Asp219, an acidic residue on a helix, sits near the middle of the site considered here, with the basic residues Arg97, Arg98, Lys216 and Arg220 not far away. The target is a GntR family transcriptional regulator from Bradyrhizobium, a member of a family of bacterial DNA-binding regulators, and the sequence shown may be one domain of it. Greasy helix residues such as Leu94, Ile222, Ala223 and Ile226 lie among the charges, and a tail loop carries Lys229 and Pro231. Every structure and every outcome below is computed, not measured.

Target: MISKGGDKTNFESSIRAVERETLNDRVYRELRTMIMSGGFVPGAEMKLRTLAQSLHVSLMPVRDAIGRLVVERALKMLPNHRVIVPEITIDEFLEIRRVRILLEGEAAALACAHIGTDGIAELKRLHEKIKSLGTNKQRQFWALNQEFHFTIYEAAKSPLLLSIIESLWLQIGPVFNQIPMNLTSEGARGHQRIITALSSRDAKAARAALTEDLMKGGDRVIATLIQDKQPAG

The binder is a nanobody, numbered sequentially along the chain rather than by an antibody scheme.

Starting nanobody: QVQLQESGGGLVQAGGSLRLSCAASGSISSIEVMTWYRQAPGKQREWVATMSSYGYKLYASSVEGRFTLSRDNAKNTVYLQMNSLKPEDTAVYYCNLYDGGGEYWGQGTQVTVSS

Structure prediction before any mutation:
């Protein structure tokens, strides 16, 4: 009379799957956000116990989240099975920037059709916060810059594109932590050009303004990477 | 394999000008980043200027306003125009190239600025 699918069997399988998926996703999202915003320095070892304590979870969700981040190339597993935040070479950064320009420029163009008044207001608030930062606020600057960009990319309404862009930011985010950043009127004008293009629904201008922001920001990263590798002679 | 050849060095009086060239040849796919370094006798090699593939130019504070980068993509050549030269600019100047697949160095060219 009762379905042989076994209420007990279905119920137990369903409960375990939901609970495991949700916890792993939460831990993964927290670690991803920290990486993308420069919360970990390049070369740092990912210590499972310390992370689990900080996140108030057991070791297994952290291990699973780290495994996902290694597959995404946000973290690197060494031959001795330790996991580190990778350092990035100039050649690797150049390749990633080429791909970012293509994808993030498209996301900015798509955002022109979909970003609403609340999205524009959020970009303006983030822009004003960035402008008000003092000179020793590099961590806060990169966190706000990440929020500014992803407010745009989320408005593109393209989940696949967003996930690919996130994977690129996972690779470069830690490098931003290491770079001293002086706010300039040039940087503020770049963000303003993006807001202006989005407000006017001008997809071509939005793509161009974002591309310019990525080129100028990337050139500062390149300059820092070059200065850091200067020969000792 | 890529080869870099610097030229344009020499002896010049203070206040004068020189233009250095760095020509890339061989199996080069693109000029992604071109950098000038210099090394004075007994000193560490120091960064002078960098040009990226998108044309962004960055200069050391000691040369900003006096030195200018430019490029000729048809010849795979980057130039360093050095104006208002000072005795402290005396050094061997090296060019460095990243082409997306590797890093390459030139052999250097001597610049001597007399007072």
């Amino acid at each position: 009379m009762i379905s042989k699918g076994g209420d007990k069997t279905n119920f137990e399988s369903s409960i375990r799957a939901v609970e495991r998926e949700t916890l792993n996703d939460r831990v993964y999202r927290e670690l991803r956000t920290m990486i993308m915003s420069g919360g970990f320095v390049p070369g740092a070892e990912m210590k499972l116990r310390t992370l689990a304590q900080s996140l108030h979870v057991s070791l297994m969700p952290v291990r699973d989240a780290i495994g996902r981040l290694v597959v995404e190339r946000a973290l690197k597993m060494l031959p001795n099975h330790r996991v580190i935040v990778p350092e990035i070479t100039i050649d690797e950064f150049l390749e990633i920037r080429r791909v970012r320009i293509l994808l993030e420029g498209e996301a900015a163009a798509l955002a022109c059709a979909h970003i609403g008044t609340d999205g524009i207001a959020e970009l303006k608030r983030l822009h004003e916060k960035i402008k008000s930062l003092g000179t020793n606020k590099q961590r806060q600057f990169w966190a706000l810059n990440q929020e500014f960009h992803f407010t745009i990319y989320e408005a593109a309404k393209s989940p696949l594109l967003l996930s690919i862009i996130e994977s690129l930011w996972l690779q470069i985010g830690p490098v931003f932590n290491q770079i001293p950043m002086n706010l300039t009127s040039e940087g503020a004008r770049g963000h303003q050009r993006i807001i202006t293009a989005l407000s006017s629904r001008d997809a071509k201008a939005a793509r161009a303004a974002l591309t310019e922001d990525l080129m100028k920001g990337g050139d500062r990263v390149i300059a820092t990477l070059i200065q850091d590798k200067q020969p000792a002679g | 394999q890529v080869q870099l050849q610097e030229s344009g060095g020499g002896l010049v009086q203070a206040g004068g000008s020189l233009r250095l060239s760095c020509a890339a040849s061989g199996s080069i796919s693109s000029i992604e980043v071109m950098t000038w370094y210099r090394q004075a006798p007994g000193k560490q090699r120091e960064w002078v200027a960098t040009m990226s593939s998108y044309g962004y130019k960055l200069y050391a504070s000691s040369v900003e306003g006096r030195f200018t980068l430019s490029r000729d993509n048809a010849k795979n050549t980057v130039y360093l125009q050095m104006n208002s030269l000072k005795p402290e600019d005396t050094a061997v100047y090296y060019c460095n190239l990243y082409d997306g697949g590797g890093e390459y160095w030139g052999q250097g060219t001597q610049v001597t600025v007399s007072s």

In the starting model, CDR1 places Glu32 against Leu94 and in a salt bridge with Arg98, while Val33 rests on Leu94 and Ile222. In CDR2, Ser52 hydrogen-bonds to Asp219, Tyr54 lies on Arg97 and Met215, Tyr56 covers Asp219, and Leu58 meets Ala223. In CDR3, Tyr98 sits on Ile90 and hydrogen-bonds to Lys229, which also pairs with Glu103. Framework residues Arg45 and Trp105 lean on Pro231. Each round changes the current lead, and a mutation is carried forward only if it improves the predicted ranking.

The first round tests Thr35Leu, at the end of CDR1, where threonine makes only slight contact with the target's Ile226. Predicted affinity falls, and the lead stays as it is. The variant has no reliable modelled pose, so its contacts cannot explain the drop; the larger leucine may simply be too bulky here.

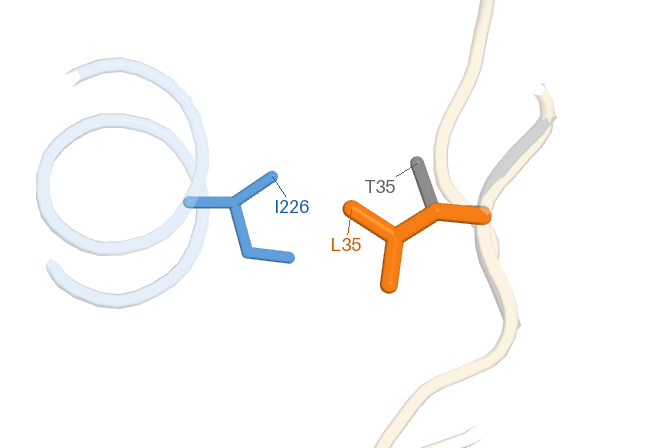
Thr35Leu laid onto the earlier design's pose, with the old side chain gray, the new one orange and the target's Ile226 blue. Dashes in these pictures mark polar contacts in a single prediction; a bond that most other predictions lack is treated as absent in the text.

Next comes Tyr98Asp in CDR3, replacing the tyrosine that rests on Ile90 and hydrogen-bonds to Lys229. The mutant is a poorer predicted binder and is dropped. Its pose is uncertain too, but aspartate has no aromatic ring to cover Ile90, which probably costs more than its negative charge near Lys229 can return.

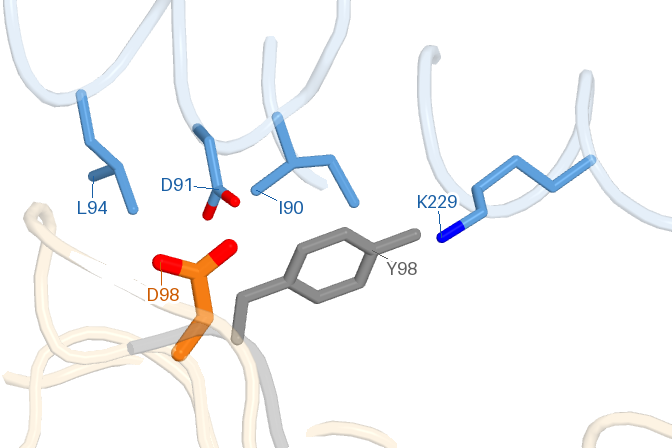
Tyr98Asp beside the target's Ile90, Asp91, Leu94 and Lys229.

Tyr56Lys then changes the CDR2 tyrosine lying against Asp219. Predicted binding is weaker, so tyrosine remains. Although lysine could in principle attract Asp219, the model settles on no dependable pose; loss of the aromatic ring is a plausible cause.

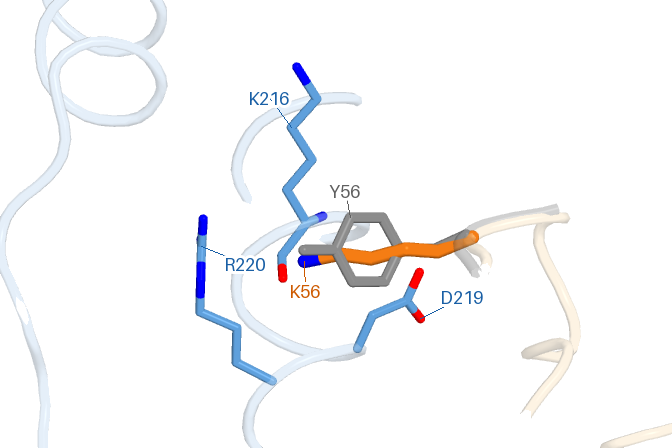
Tyr56Lys laid onto the earlier design's pose, near the target's Lys216, Asp219 and Arg220.

At the same position, Tyr56Phe keeps the ring and removes only the hydroxyl. Predicted affinity is about unchanged, and the lead is kept. Phenylalanine still covers Asp219, while Trp47 in the framework loses its contact with Gln230. The hydroxyl seems to matter little here.

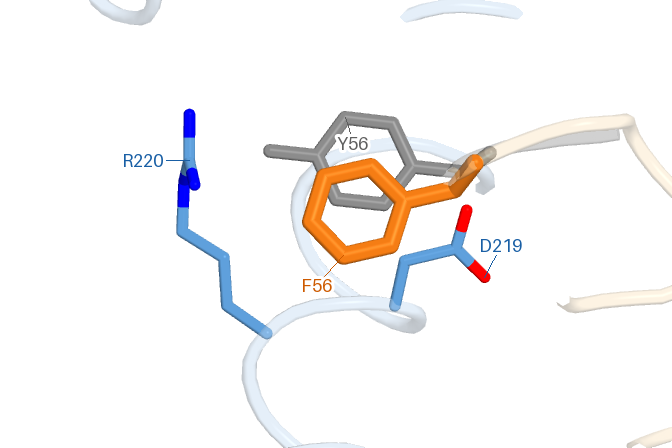
Tyr56Phe beside the target's Asp219 and Arg220.

Gly101Ile puts a bulky greasy residue in CDR3 where glycine just grazes Asp91. By the score it is level with the current lead, which stands. The isoleucine finds no lasting partner on the target. Elsewhere in the model, Glu32 pairs with Arg97, Ser52 rests on Asp219 and Tyr54 reaches Glu212, yet these gains bring no predicted benefit.

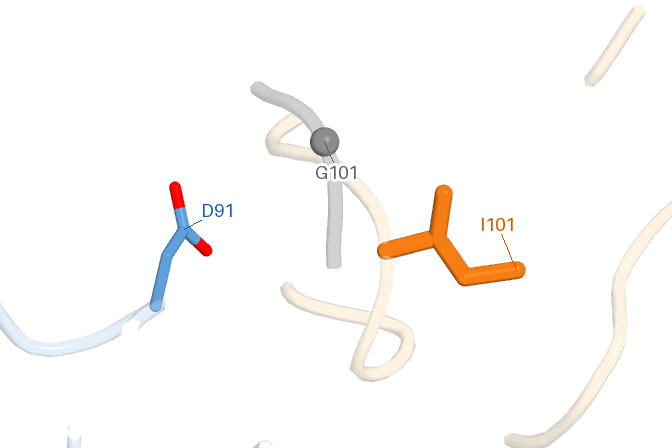
Gly101Ile beside the target's Asp91.

Tyr54Arg replaces the CDR2 tyrosine that lies across Arg97 and Met215. The change is inferior by the score and goes no further. No trustworthy pose is available, but placing a positive charge beside Arg97 would be expected to cause repulsion.

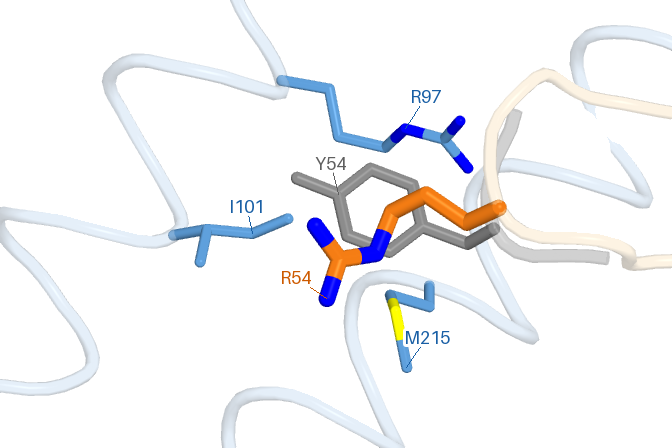
Tyr54Arg laid onto the earlier design's pose, near the target's Arg97, Ile101 and Met215.

Ser52Thr adds one methyl group to the CDR2 residue that hydrogen-bonds to Asp219. Predicted affinity rises, and threonine enters the lead. It keeps the hydrogen bond and also rests against Asp219, so the extra methyl probably helps fill the contact. Around it, Glu32 trades Arg98 for Arg97, and Tyr54 gains a hydrogen bond to Glu212 and contact with Lys216.

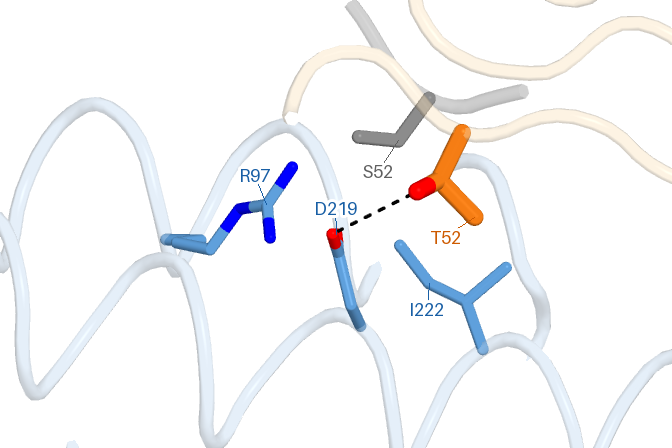
Ser52Thr beside the target's Arg97, Asp219 and Ile222.

With Thr52 in place, Gly55Asn alters a CDR2 glycine that has only a glancing touch on Asp219. The score barely separates the two designs, and glycine is retained. Asparagine makes no steady contact with the target, which fits the flat result, though Val33 now reaches Ile226.

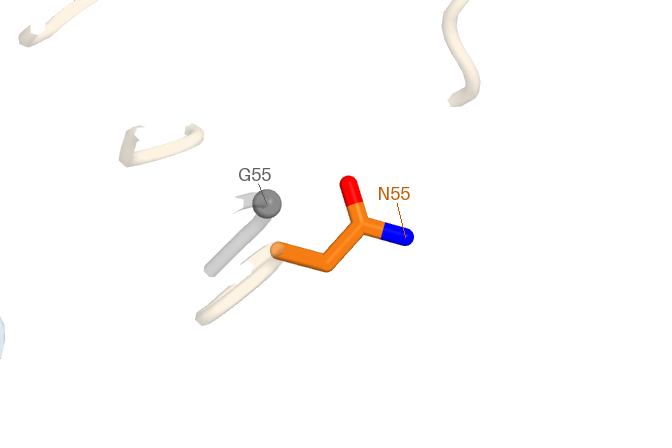
Gly55Asn, with no target residue close enough to be drawn.

Leu58Lys swaps a greasy side chain at the end of CDR2, resting on Ala223, for a long charged one. The mutant is a better predicted binder and becomes the current lead. Lysine still covers Ala223 and adds hydrogen bonds to Thr224 and Gln227, a likely source of the gain. Gly102 also gains a hydrogen bond from its backbone to Asp91, while Trp47 loses Ile226 and Tyr54 loses its bond to Glu212.

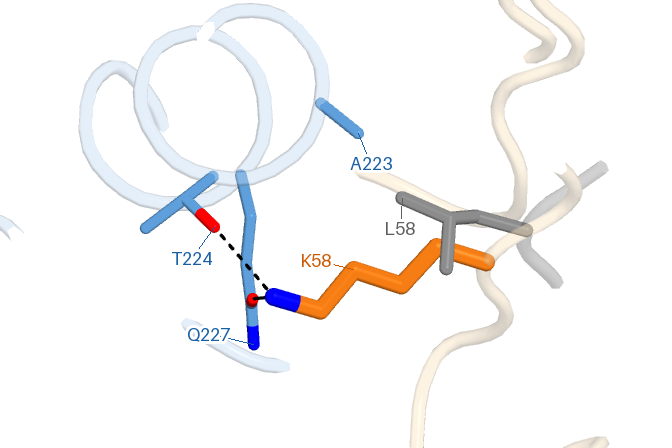
Leu58Lys beside the target's Ala223, Thr224 and Gln227.

Tyr98Ile returns to the CDR3 tyrosine, which now touches Ile90 and Asp91 and still hydrogen-bonds to Lys229. Predicted affinity drops sharply, and tyrosine stays. Isoleucine keeps only Ile90, and Gly102's backbone bond to Asp91 disappears as well. A greasy side chain alone seems not to replace an aromatic one that can also hydrogen-bond.

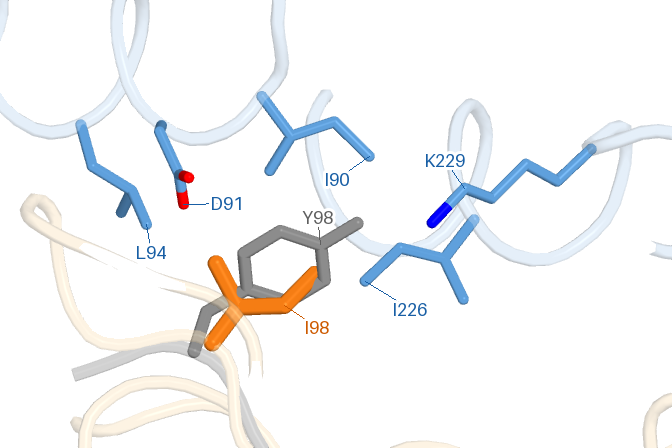
Tyr98Ile beside the target's Ile90, Asp91, Leu94, Ile226 and Lys229.

Tyr56Lys is tried again, now that Lys58 is present and Tyr56 spans Asp219, Arg220 and Ala223. Predicted binding is far weaker, and the mutation is rejected. Lysine touches only Arg220, another positive residue, so lost aromatic cover and like charges probably both count against it. Tyr98 does gain contact with Leu94, without rescuing the design.

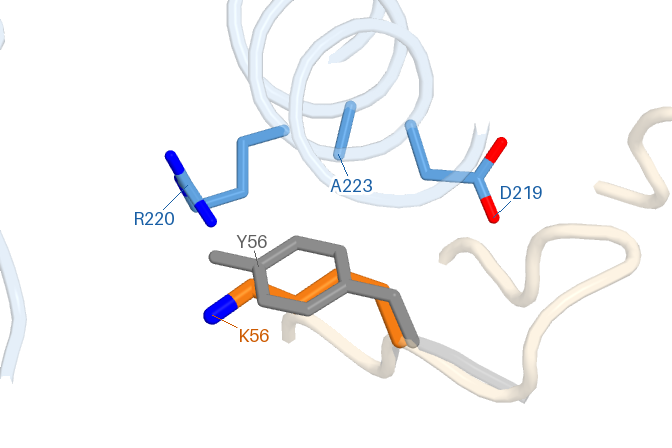
Tyr56Lys beside the target's Asp219, Arg220 and Ala223.

Thr52Asn tests another polar side chain where threonine both hydrogen-bonds to Asp219 and rests against it. The result is a poorer predicted binder, and Thr52 is kept. The model moves the nanobody to a different pose, in which asparagine contacts and hydrogen-bonds to the target's Ser54. The favourable pairing with Asp219 is therefore gone, although the contacts do not show why the pose shifts.

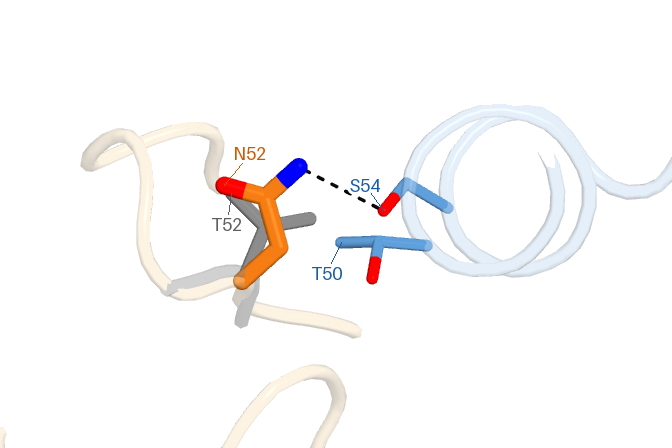
Thr52Asn in its new pose, with the old binder laid onto it and the target's Thr50 and Ser54 drawn.

Gly100Pro stiffens CDR3 at a glycine that only brushes Asp91, Leu94 and Arg98. Predicted affinity increases, and proline joins the lead. It sits against Arg98; Glu32 swings back from Arg97 to Arg98, and Tyr98 reaches Leu94, while Gly102's backbone bond to Asp91 is lost. A less flexible loop is one plausible reason for the gain.

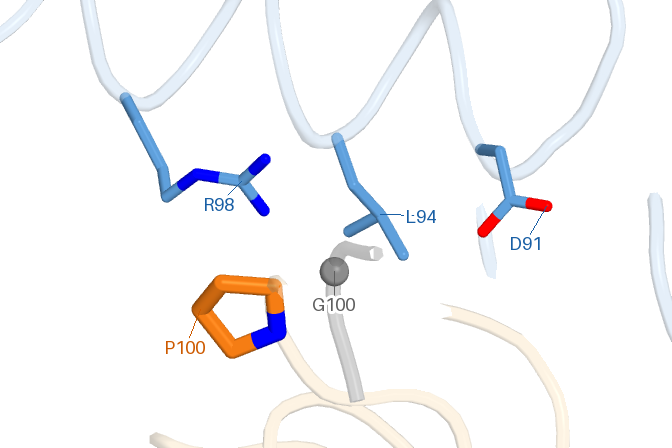
Gly100Pro beside the target's Asp91, Leu94 and Arg98.

Val33Ala trims a CDR1 side chain that rests on Leu94, Ile222 and Ile226. Predicted binding is stronger, and alanine is carried forward. This is surprising from its own contacts, since alanine only lightly meets Ile222 and Ile226. Meanwhile, Tyr98 gains Ile226 and Ser53 gains a hydrogen bond to Asp219; the smaller side chain may leave room for the tyrosine.

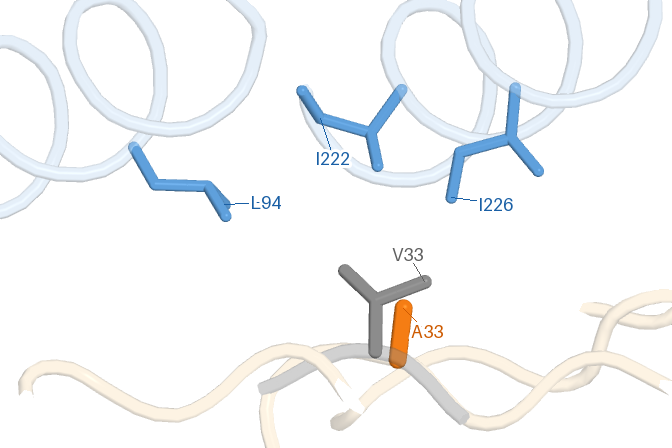
Val33Ala beside the target's Leu94, Ile222 and Ile226.

Ser53Gly removes the CDR2 side chain behind that new hydrogen bond to Asp219. The mutant and the lead are nearly tied by the score, so serine remains. Glycine leaves just a trace of contact with Asp219, suggesting that this hydrogen bond contributes little to the prediction.

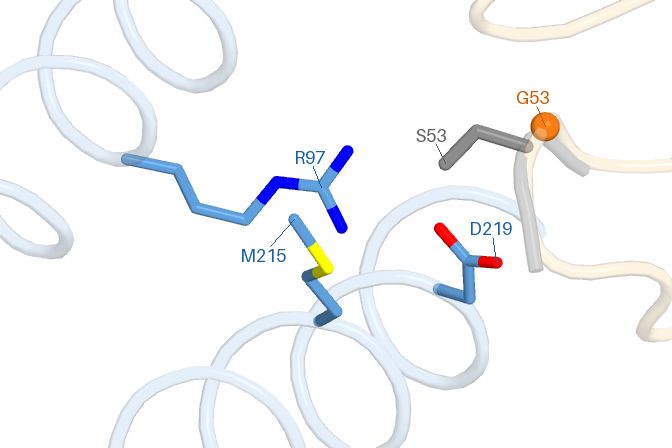
Ser53Gly beside the target's Arg97, Met215 and Asp219.

Ser29Thr enlarges a CDR1 residue that has no steady contact with the target. Predicted affinity hardly moves, and the lead does not change. Threonine finds no steady contact either, consistent with a position outside the working interface.

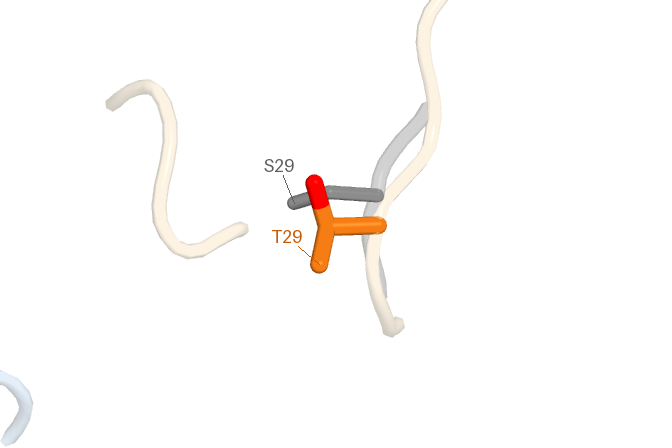
Ser29Thr, with no target residue close enough to be drawn.

Glu103Tyr replaces the CDR3 glutamate that forms a salt bridge with Lys229. Predicted affinity decreases, and glutamate is retained. Tyrosine rests on Pro231 instead, Tyr98 now hydrogen-bonds to Asp91, and Tyr54 meets Asp219. Against these, the salt bridges from Glu103 and Glu32 are both lost, along with Ser53's bond to Asp219. Losing the opposite charge beside Lys229 is a likely part of the cost.

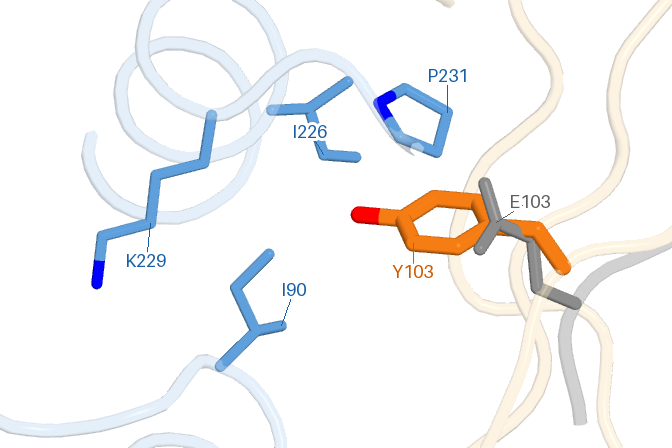
Glu103Tyr in its new pose, with the old binder laid onto it and the target's Ile90, Ile226, Lys229 and Pro231 drawn.

The best design is therefore the lead carrying Ser52Thr + Leu58Lys + Gly100Pro + Val33Ala. It ranks far above the starting nanobody, and its modelled interface is confident, though real binding remains untested.

Final nanobody: QVQLQESGGGLVQAGGSLRLSCAASGSISSIEAMTWYRQAPGKQREWVATMTSYGYKKYASSVEGRFTLSRDNAKNTVYLQMNSLKPEDTAVYYCNLYDPGGEYWGQGTQVTVSS

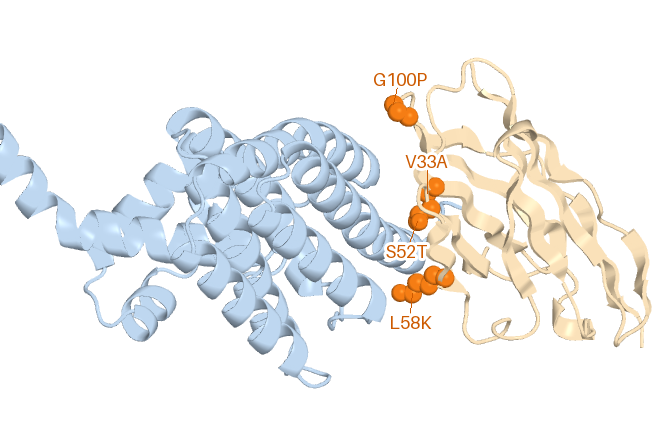
The whole final complex, with the target pale blue, the binder pale orange and the side chains that differ from the start shown as orange spheres.

For this target, the predictions favor aromatic side chains at 56 and 98. Position 56 needs a ring over Asp219, with or without its hydroxyl, and lysine should be avoided. Position 98 wants tyrosine, which spans the greasy helix surface and reaches Lys229; neither aspartate nor isoleucine replaces it. At 54, tyrosine is preferred to arginine, which would sit near Arg97. Position 52 favors threonine, compact enough to rest on Asp219 while hydrogen-bonding to it, over serine or asparagine. Position 58 rewards a lysine that covers Ala223 and reaches Thr224 and Gln227. A negative charge at 103 suits Lys229, and Glu32 makes a similar pairing with Arg98, though no mutation tests Glu32 directly. Small residues fit CDR1 best, with alanine at 33 and threonine rather than leucine at 35, while proline at 100 is favored over glycine. Changes at 29, 53, 55 and 101 make little predicted difference, so effort is better spent on keeping the aromatic contacts and matching the target's charges.